Improving an antibody Fv against a GntR family regulator from Anaerofustis

This site poses a mixed chemical problem. The target, a GntR family transcriptional regulator from Anaerofustis (possibly a single domain of it), presents two phenylalanines on strands, flanked by polar loops and a run of acidic residues. A binder has to cover the rings while replacing the hydrogen bonds that the polar groups would otherwise make with water.

Target sequence: MGWEFKSDRPIYLQLASYIERDILKGKYKAADKLASVREFASIANVNPNTVQKAFSELEKNNIVFSSRTSGRFVTEDENVIKERRKLLAREYVDDFLLKMREIGFNDEDIISVIKEAVGGKKDE

Starting Fv: VH: EVQLVQSGAEVKKPGSSVKVSCKASGGTISSYLISWVRQAPGQGLEWMGVILPSRGLLDYAQKFQGRVTITADESTSTAYMELSSLRSEDTAVYYCARRKPGFGSGPFDYWGQGTLVTVSS VL: NFMLTQPHSVSESPGKTVTISCTRSSGSISDNYVQWYQQRPGSAPTTVIYRDNKRPSGVPDRFSGSIDSSSNSASLTISGLKTEDEADYYCQSQEISTPYTVFGGGTKLTVL

Predicted complex (target, then binder):
Amino acid sequence: MGWEFKSDRPIYLQLASYIERDILKGKYKAADKLASVREFASIANVNPNTVQKAFSELEKNNIVFSSRTSGRFVTEDENVIKERRKLLAREYVDDFLLKMREIGFNDEDIISVIKEAVGGKKDE
Amino acid sequence: EVQLVQSGAEVKKPGSSVKVSCKASGGTISSYLISWVRQAPGQGLEWMGVILPSRGLLDYAQKFQGRVTITADESTSTAYMELSSLRSEDTAVYYCARRKPGFGSGPFDYWGQGTLVTVSS
Amino acid sequence: NFMLTQPHSVSESPGKTVTISCTRSSGSISDNYVQWYQQRPGSAPTTVIYRDNKRPSGVPDRFSGSIDSSSNSASLTISGLKTEDEADYYCQSQEISTPYTVFGGGTKLTVL
């Protein structure tokens, strides 16, 4: 049993997000060949059209490309992978800041919360 | 100390095929992008396609799709390019060139010496 | 799919400076690295500039590369021209995130 999908968002966007995270964390390396549409559809228990749409989203972001001859691959350009990771991290930060401000935190308090969370515990 | 050594010149008749080899001495081809590039007399460089053997990546320029076949034998560190249905305009020097993957558009760091293929009736 | 357009030929006297342009037809020149190759008659190309403006070991510092985003072009500049610089010069770039490669049409440099 692989990925879980929520009903409040399109499945193909969730699937694209799962595959992208696997690439960004290094499960798929630069230039790795991705499994076929049929294989992903079986693994994720989704319609093949959903997988095709997910791949199209990944191609729009340049994280995946299609060879007419040999299938779909993670980009061979590690700089593209690094920049996508930075972009996603910024999105998490922006969402975090929005949510903290919604409950009344100012910037100084937000920084203090982050320092306590990070500085009180080393990555073990 | 890596060298890309290509097979010798060939004279071919129209309609036939040619297979050019490119052997890496002092190195490997498995983890490298190996491209084939041709140059007709008095003309510029024309990219034909690429193989990355360790990943199974293979792609061709649209112009050559259907006529070109690029393969590799990792055990002999040799790449091959086969061009079928030859015409007189396929007369050119054919080069193999190697590039390291992982950092996008880096340079071709090694080139073969070139193989002249002459197509004449 | 994009093209790289170079002047067909350029010429200049020994000791002078020449600049060879390379204009990209679509997509940004700044988003992909540009390489420059020198080719003498009967020989395979050799790299003189890689990643826009870097020189391989053994290439004289009179060779330099630059990018102009406003004209969507790259340039190879050769100062202090020597007769040995007489050759064909090609720019090269790629589609973003892919190994698909494009060469410029080439420029014949004559040193008079």

Numbering runs sequentially along each chain. All structures were computer models, and their binding effects were predicted rather than measured.

At the start, heavy-chain Leu57 lay against target Phe65 and Phe73, with light-chain Thr98 and Pro99 also covering Phe65. Heavy-chain Arg55 and Arg99 formed salt bridges with target Asp32 and Glu76, respectively. Each variant was built on the best design so far, called the template here.

The first variant put arginine in place of Leu57, asparagine in place of Gly102 and isoleucine in place of Gly104, all in the heavy chain, and was predicted to diminish binding sharply. Leu57 had covered the target's aromatic pair, and Gly102 had hydrogen-bonded to the backbone of target Glu76 and Glu78. No reliable complex emerged, and the three effects could not be separated.

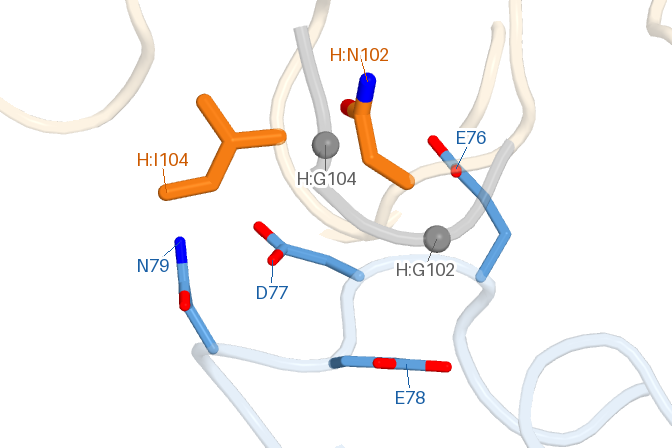
Heavy-chain Asn102 and Ile104 overlaid on the template pose near target Glu76 to Asn79, with old side chains gray, new ones orange and target residues blue. Dashes in these pictures mark polar contacts in a single prediction; the text follows the consensus of the predictions, so the two can differ.

Threonine in place of heavy-chain Leu57 was predicted to diminish binding greatly. The model could no longer place the antibody with confidence. Threonine is shorter and more polar than leucine, so it probably could not supply the same hydrophobic cover for target Phe65 and Phe73.

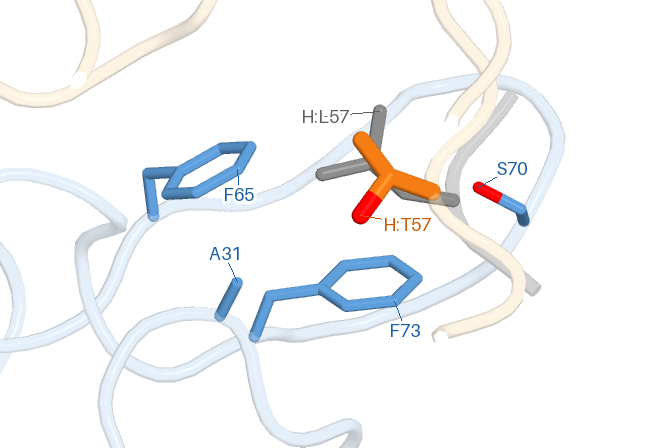
Heavy-chain Thr57 overlaid on the template pose, with target Ala31, Phe65, Ser70 and Phe73.

Next came methionine in place of Arg55, asparagine in place of Leu58 and lysine in place of Pro101, a heavy-chain combination predicted to diminish binding severely. Arg55 had paired with target Asp32, Leu58 had rested on target Thr69, and Pro101 had only grazed target Glu76. Losing the salt bridge is a plausible cause, but the new contacts were too uncertain to read.

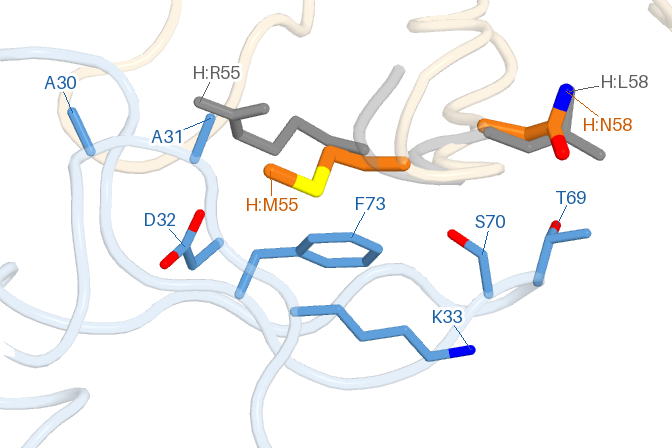
Heavy-chain Met55 and Asn58 superposed on the template pose near target Ala31, Asp32, Thr69 and Ser70.

Taken alone, asparagine in place of heavy-chain Gly102 was predicted to diminish binding sharply. The glycine's backbone bonds to target Glu76 and Glu78 gave way to an uncertain arrangement. Glycine permits close approaches and unusual backbone angles, and this CDR-H3 position probably needed one or both.

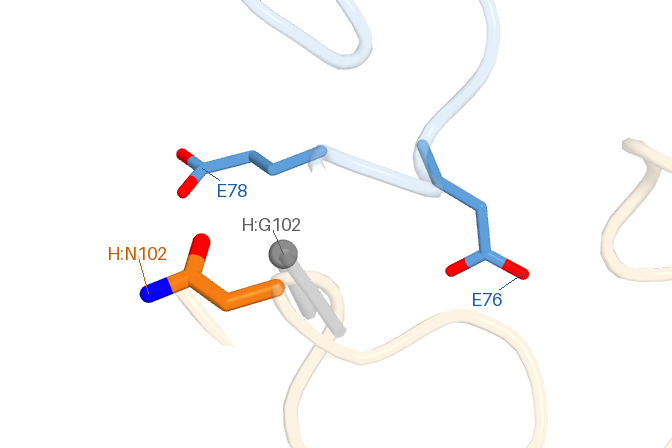
Asparagine in place of heavy-chain Gly102, with target Glu76 and Glu78.

Pairing threonine in place of heavy-chain Asp59 with glutamate in place of light-chain Pro99 was predicted to diminish binding greatly. Asp59 had touched target Ser67, and Pro99 had sat against target Phe65. A carboxylate would be a poor neighbor for that ring, although neither mutation was isolated and no dependable structure resulted.

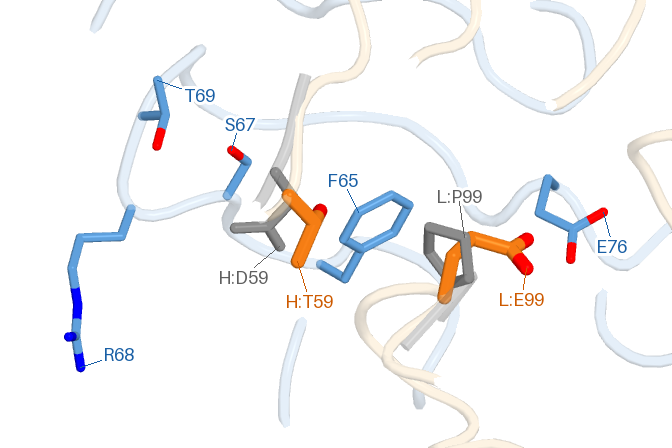
Light-chain Glu99 and heavy-chain Thr59 laid over the template pose, with target Phe65, Ser67, Arg68 and Thr69.

Glycine in place of light-chain Ser97 was predicted to boost binding. Serine had hydrogen-bonded to the backbone of target Asn62 and leaned on that residue and target Val80. Glycine gave up those contacts, kept the backbone bond to target Thr75 and added one to the backbone of target Glu76. Nearby, light-chain Tyr100 gained contact with target Phe65 and a hydrogen bond to the backbone of target Ser66. Removing the side chain apparently let CDR-L3 settle more snugly. This variant became the template.

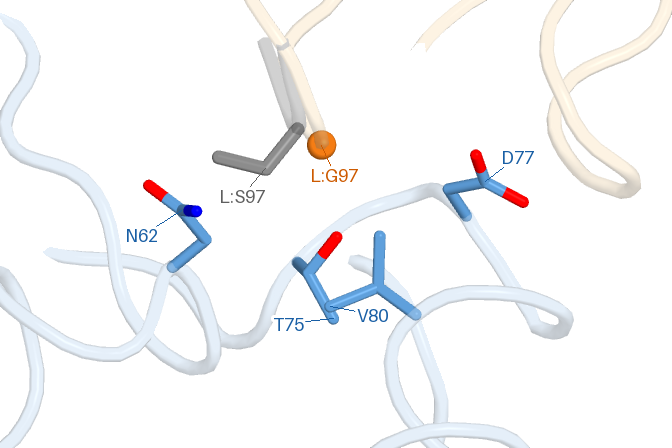
Glycine in place of light-chain Ser97, with target Asn62, Thr75, Asp77 and Val80.

A variant with alanine in place of heavy-chain Gly102 and glutamate in place of light-chain Gly97 was predicted to diminish binding steeply. Both glycines had bonded to the backbone of target Glu76, and without them no trustworthy fit was found. Either side chain may have obstructed that approach, and glutamate also brought negative charge toward an acidic loop.

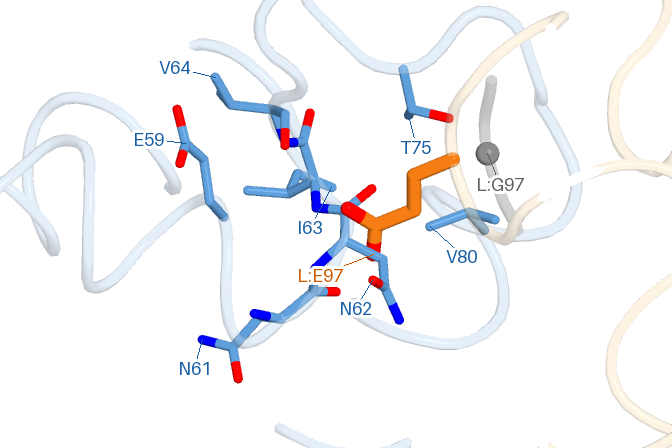
Light-chain Glu97 overlaid on the template pose near target Asn62, Thr75 and Val80.

Arginine in place of heavy-chain Phe103, threonine in place of heavy-chain Ser105 and tyrosine in place of light-chain Gly97 were together predicted to diminish binding greatly. Phe103 had lain against target Glu78, while Ser105 had only brushed target Asp77. The complex was unresolved, but a bulky ring at the closely fitted light-chain position 97 is a reasonable suspect.

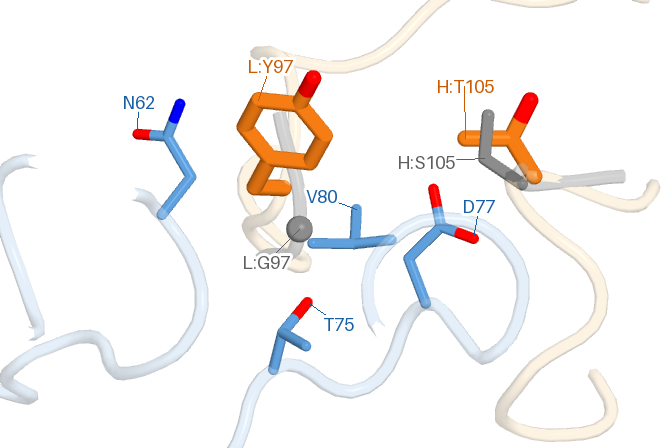
Light-chain Tyr97 and heavy-chain Thr105, with target Asn62, Thr75, Asp77 and Val80.

The heavy chain then received aspartate in place of Arg55, methionine in place of Phe103 and threonine in place of Ser105, which was predicted to diminish binding sharply. No clear binding geometry remained. The charge reversal likely turned attraction to target Asp32 into repulsion, though the other mutations may have contributed.

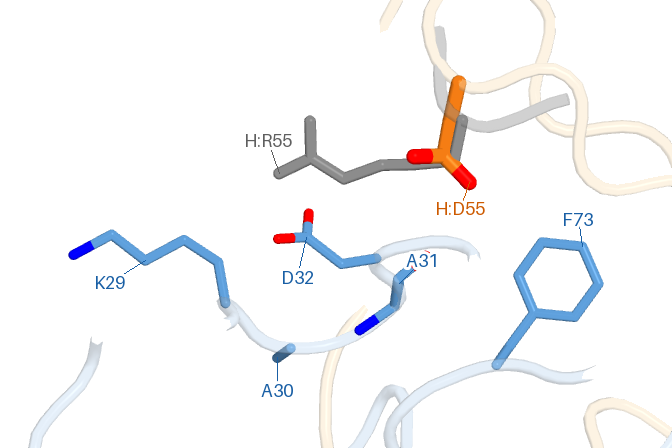
Heavy-chain Asp55 superposed on the template pose near target Ala31, Asp32 and Phe73.

Two heavy-chain mutations, phenylalanine in place of Leu33 and lysine in place of Arg55, were predicted to boost binding. Leucine had hardly reached target Glu76, whereas the larger ring rested against it. Lysine preserved both the contact with target Ala31 and the salt bridge to target Asp32. The added packing may explain the gain, but neither mutation was tested alone. Both joined the template.

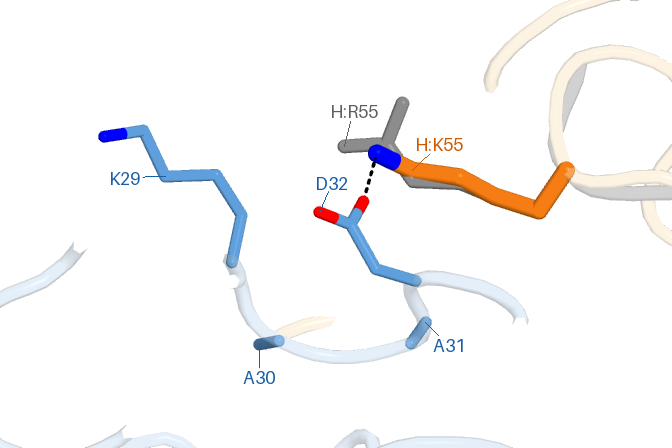
Lysine in place of heavy-chain Arg55, with target Lys29 to Asp32.

Combining methionine in place of heavy-chain Gly102, proline in place of heavy-chain Gly104 and isoleucine in place of light-chain Tyr33 was predicted to diminish binding severely. The glycines had made backbone hydrogen bonds across target Glu76, Asp77 and Glu78, while the tyrosine had merely skimmed target Asn79. The variant could not be positioned reliably, perhaps because bulk and rigidity disturbed CDR-H3.

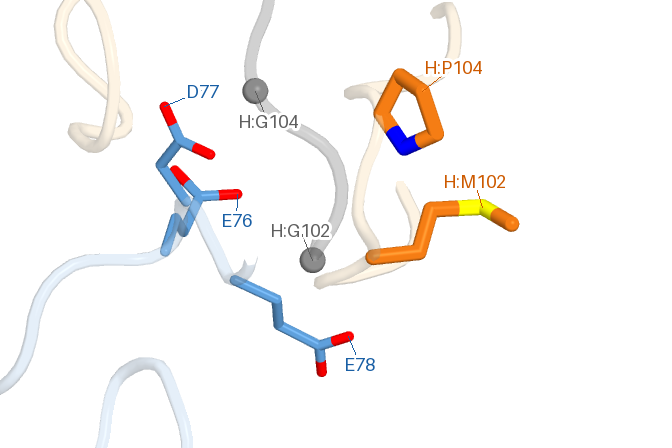
Heavy-chain Met102 and Pro104, with target Glu76, Asp77 and Glu78.

With proline in place of heavy-chain Ser105, predicted binding was essentially unchanged. Serine had no consistent target contact, and proline only grazed target Glu76 and Asp77. A bond from heavy-chain Gly102 to target Glu76 was lost, as was contact between light-chain Ile96 and target Val80, at no evident cost. The template kept serine.

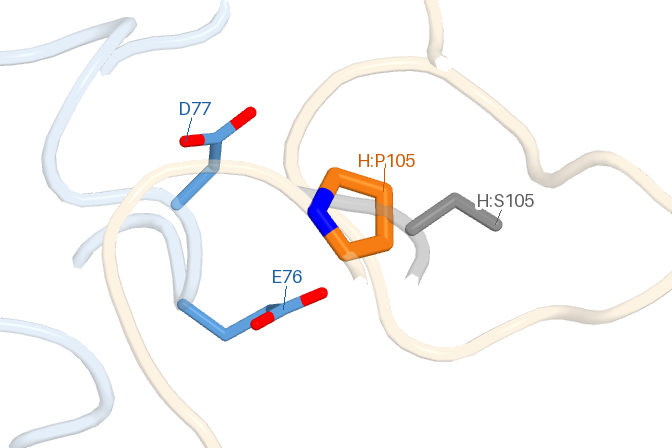
Proline in place of heavy-chain Ser105, with target Glu76 and Asp77.

Aspartate in place of heavy-chain Lys55 was predicted to diminish binding greatly. Lysine had touched target Ala31 and paired with target Asp32, whereas aspartate yielded no credible complex. This single mutation strengthened the inference that the position needed a long, positive side chain.

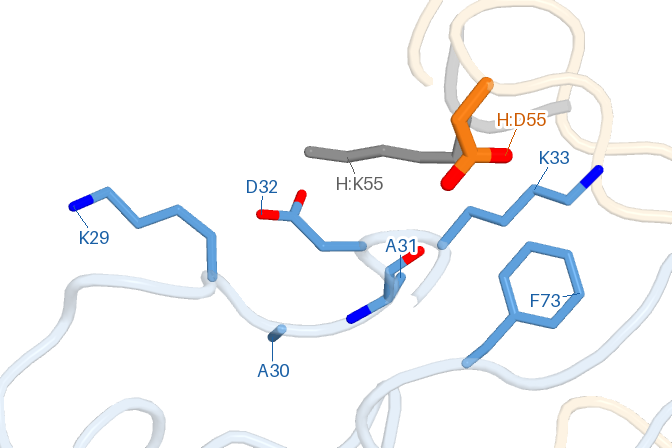
Heavy-chain Asp55 laid over the template pose near target Ala31, Asp32 and Lys33.

Another variant carried arginine in place of heavy-chain Phe103, serine in place of light-chain Asp31 and asparagine in place of light-chain Gln94, and was predicted to boost binding. The contacts do not readily explain why. Phe103 had brushed target Asp77 to Asn79, but arginine found no lasting partner, nor did either residue at light-chain position 31. Asn94 lost glutamine's hydrogen bond to target Glu76, while heavy-chain Asp59 gained one to the backbone of target Arg68. A more positive antibody surface may have suited the acidic site. All three mutations were kept.

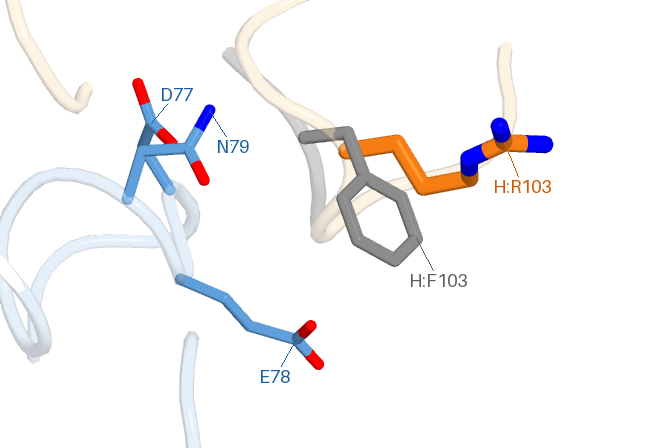
Arginine in place of heavy-chain Phe103, with target Asp77, Glu78 and Asn79.

The best design therefore carried heavy-chain Phe33, Lys55 and Arg103 with light-chain Ser31, Asn94 and Gly97. Together these were predicted to boost binding greatly over the start, with a confidently modelled interface.

Final Fv: VH: EVQLVQSGAEVKKPGSSVKVSCKASGGTISSYFISWVRQAPGQGLEWMGVILPSKGLLDYAQKFQGRVTITADESTSTAYMELSSLRSEDTAVYYCARRKPGRGSGPFDYWGQGTLVTVSS VL: NFMLTQPHSVSESPGKTVTISCTRSSGSISSNYVQWYQQRPGSAPTTVIYRDNKRPSGVPDRFSGSIDSSSNSASLTISGLKTEDEADYYCQSNEIGTPYTVFGGGTKLTVL

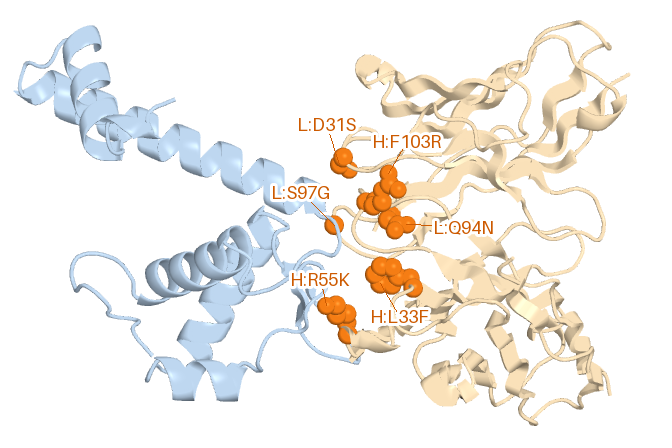
The final complex, with the target pale blue, the antibody pale orange and side chains that differ from the start as orange spheres.

For this target, the predictions favor backbone hydrogen bonding to the stretch around its Glu76, supplied by glycines at heavy-chain 102 and 104 and light-chain 97. They favor lysine or arginine at heavy-chain 55 opposite target Asp32, and heavy-chain Arg99 and Phe33 against target Glu76, though Arg99 was never varied. Target Phe65 and Phe73 appear to want the hydrophobic cover of heavy-chain Leu57, with light-chain Thr98, Pro99 and Tyr100 surrounding the former. The predictions argue against adding side chains at those glycines, shortening heavy-chain Leu57 to a polar residue, or setting an acid opposite target Asp32.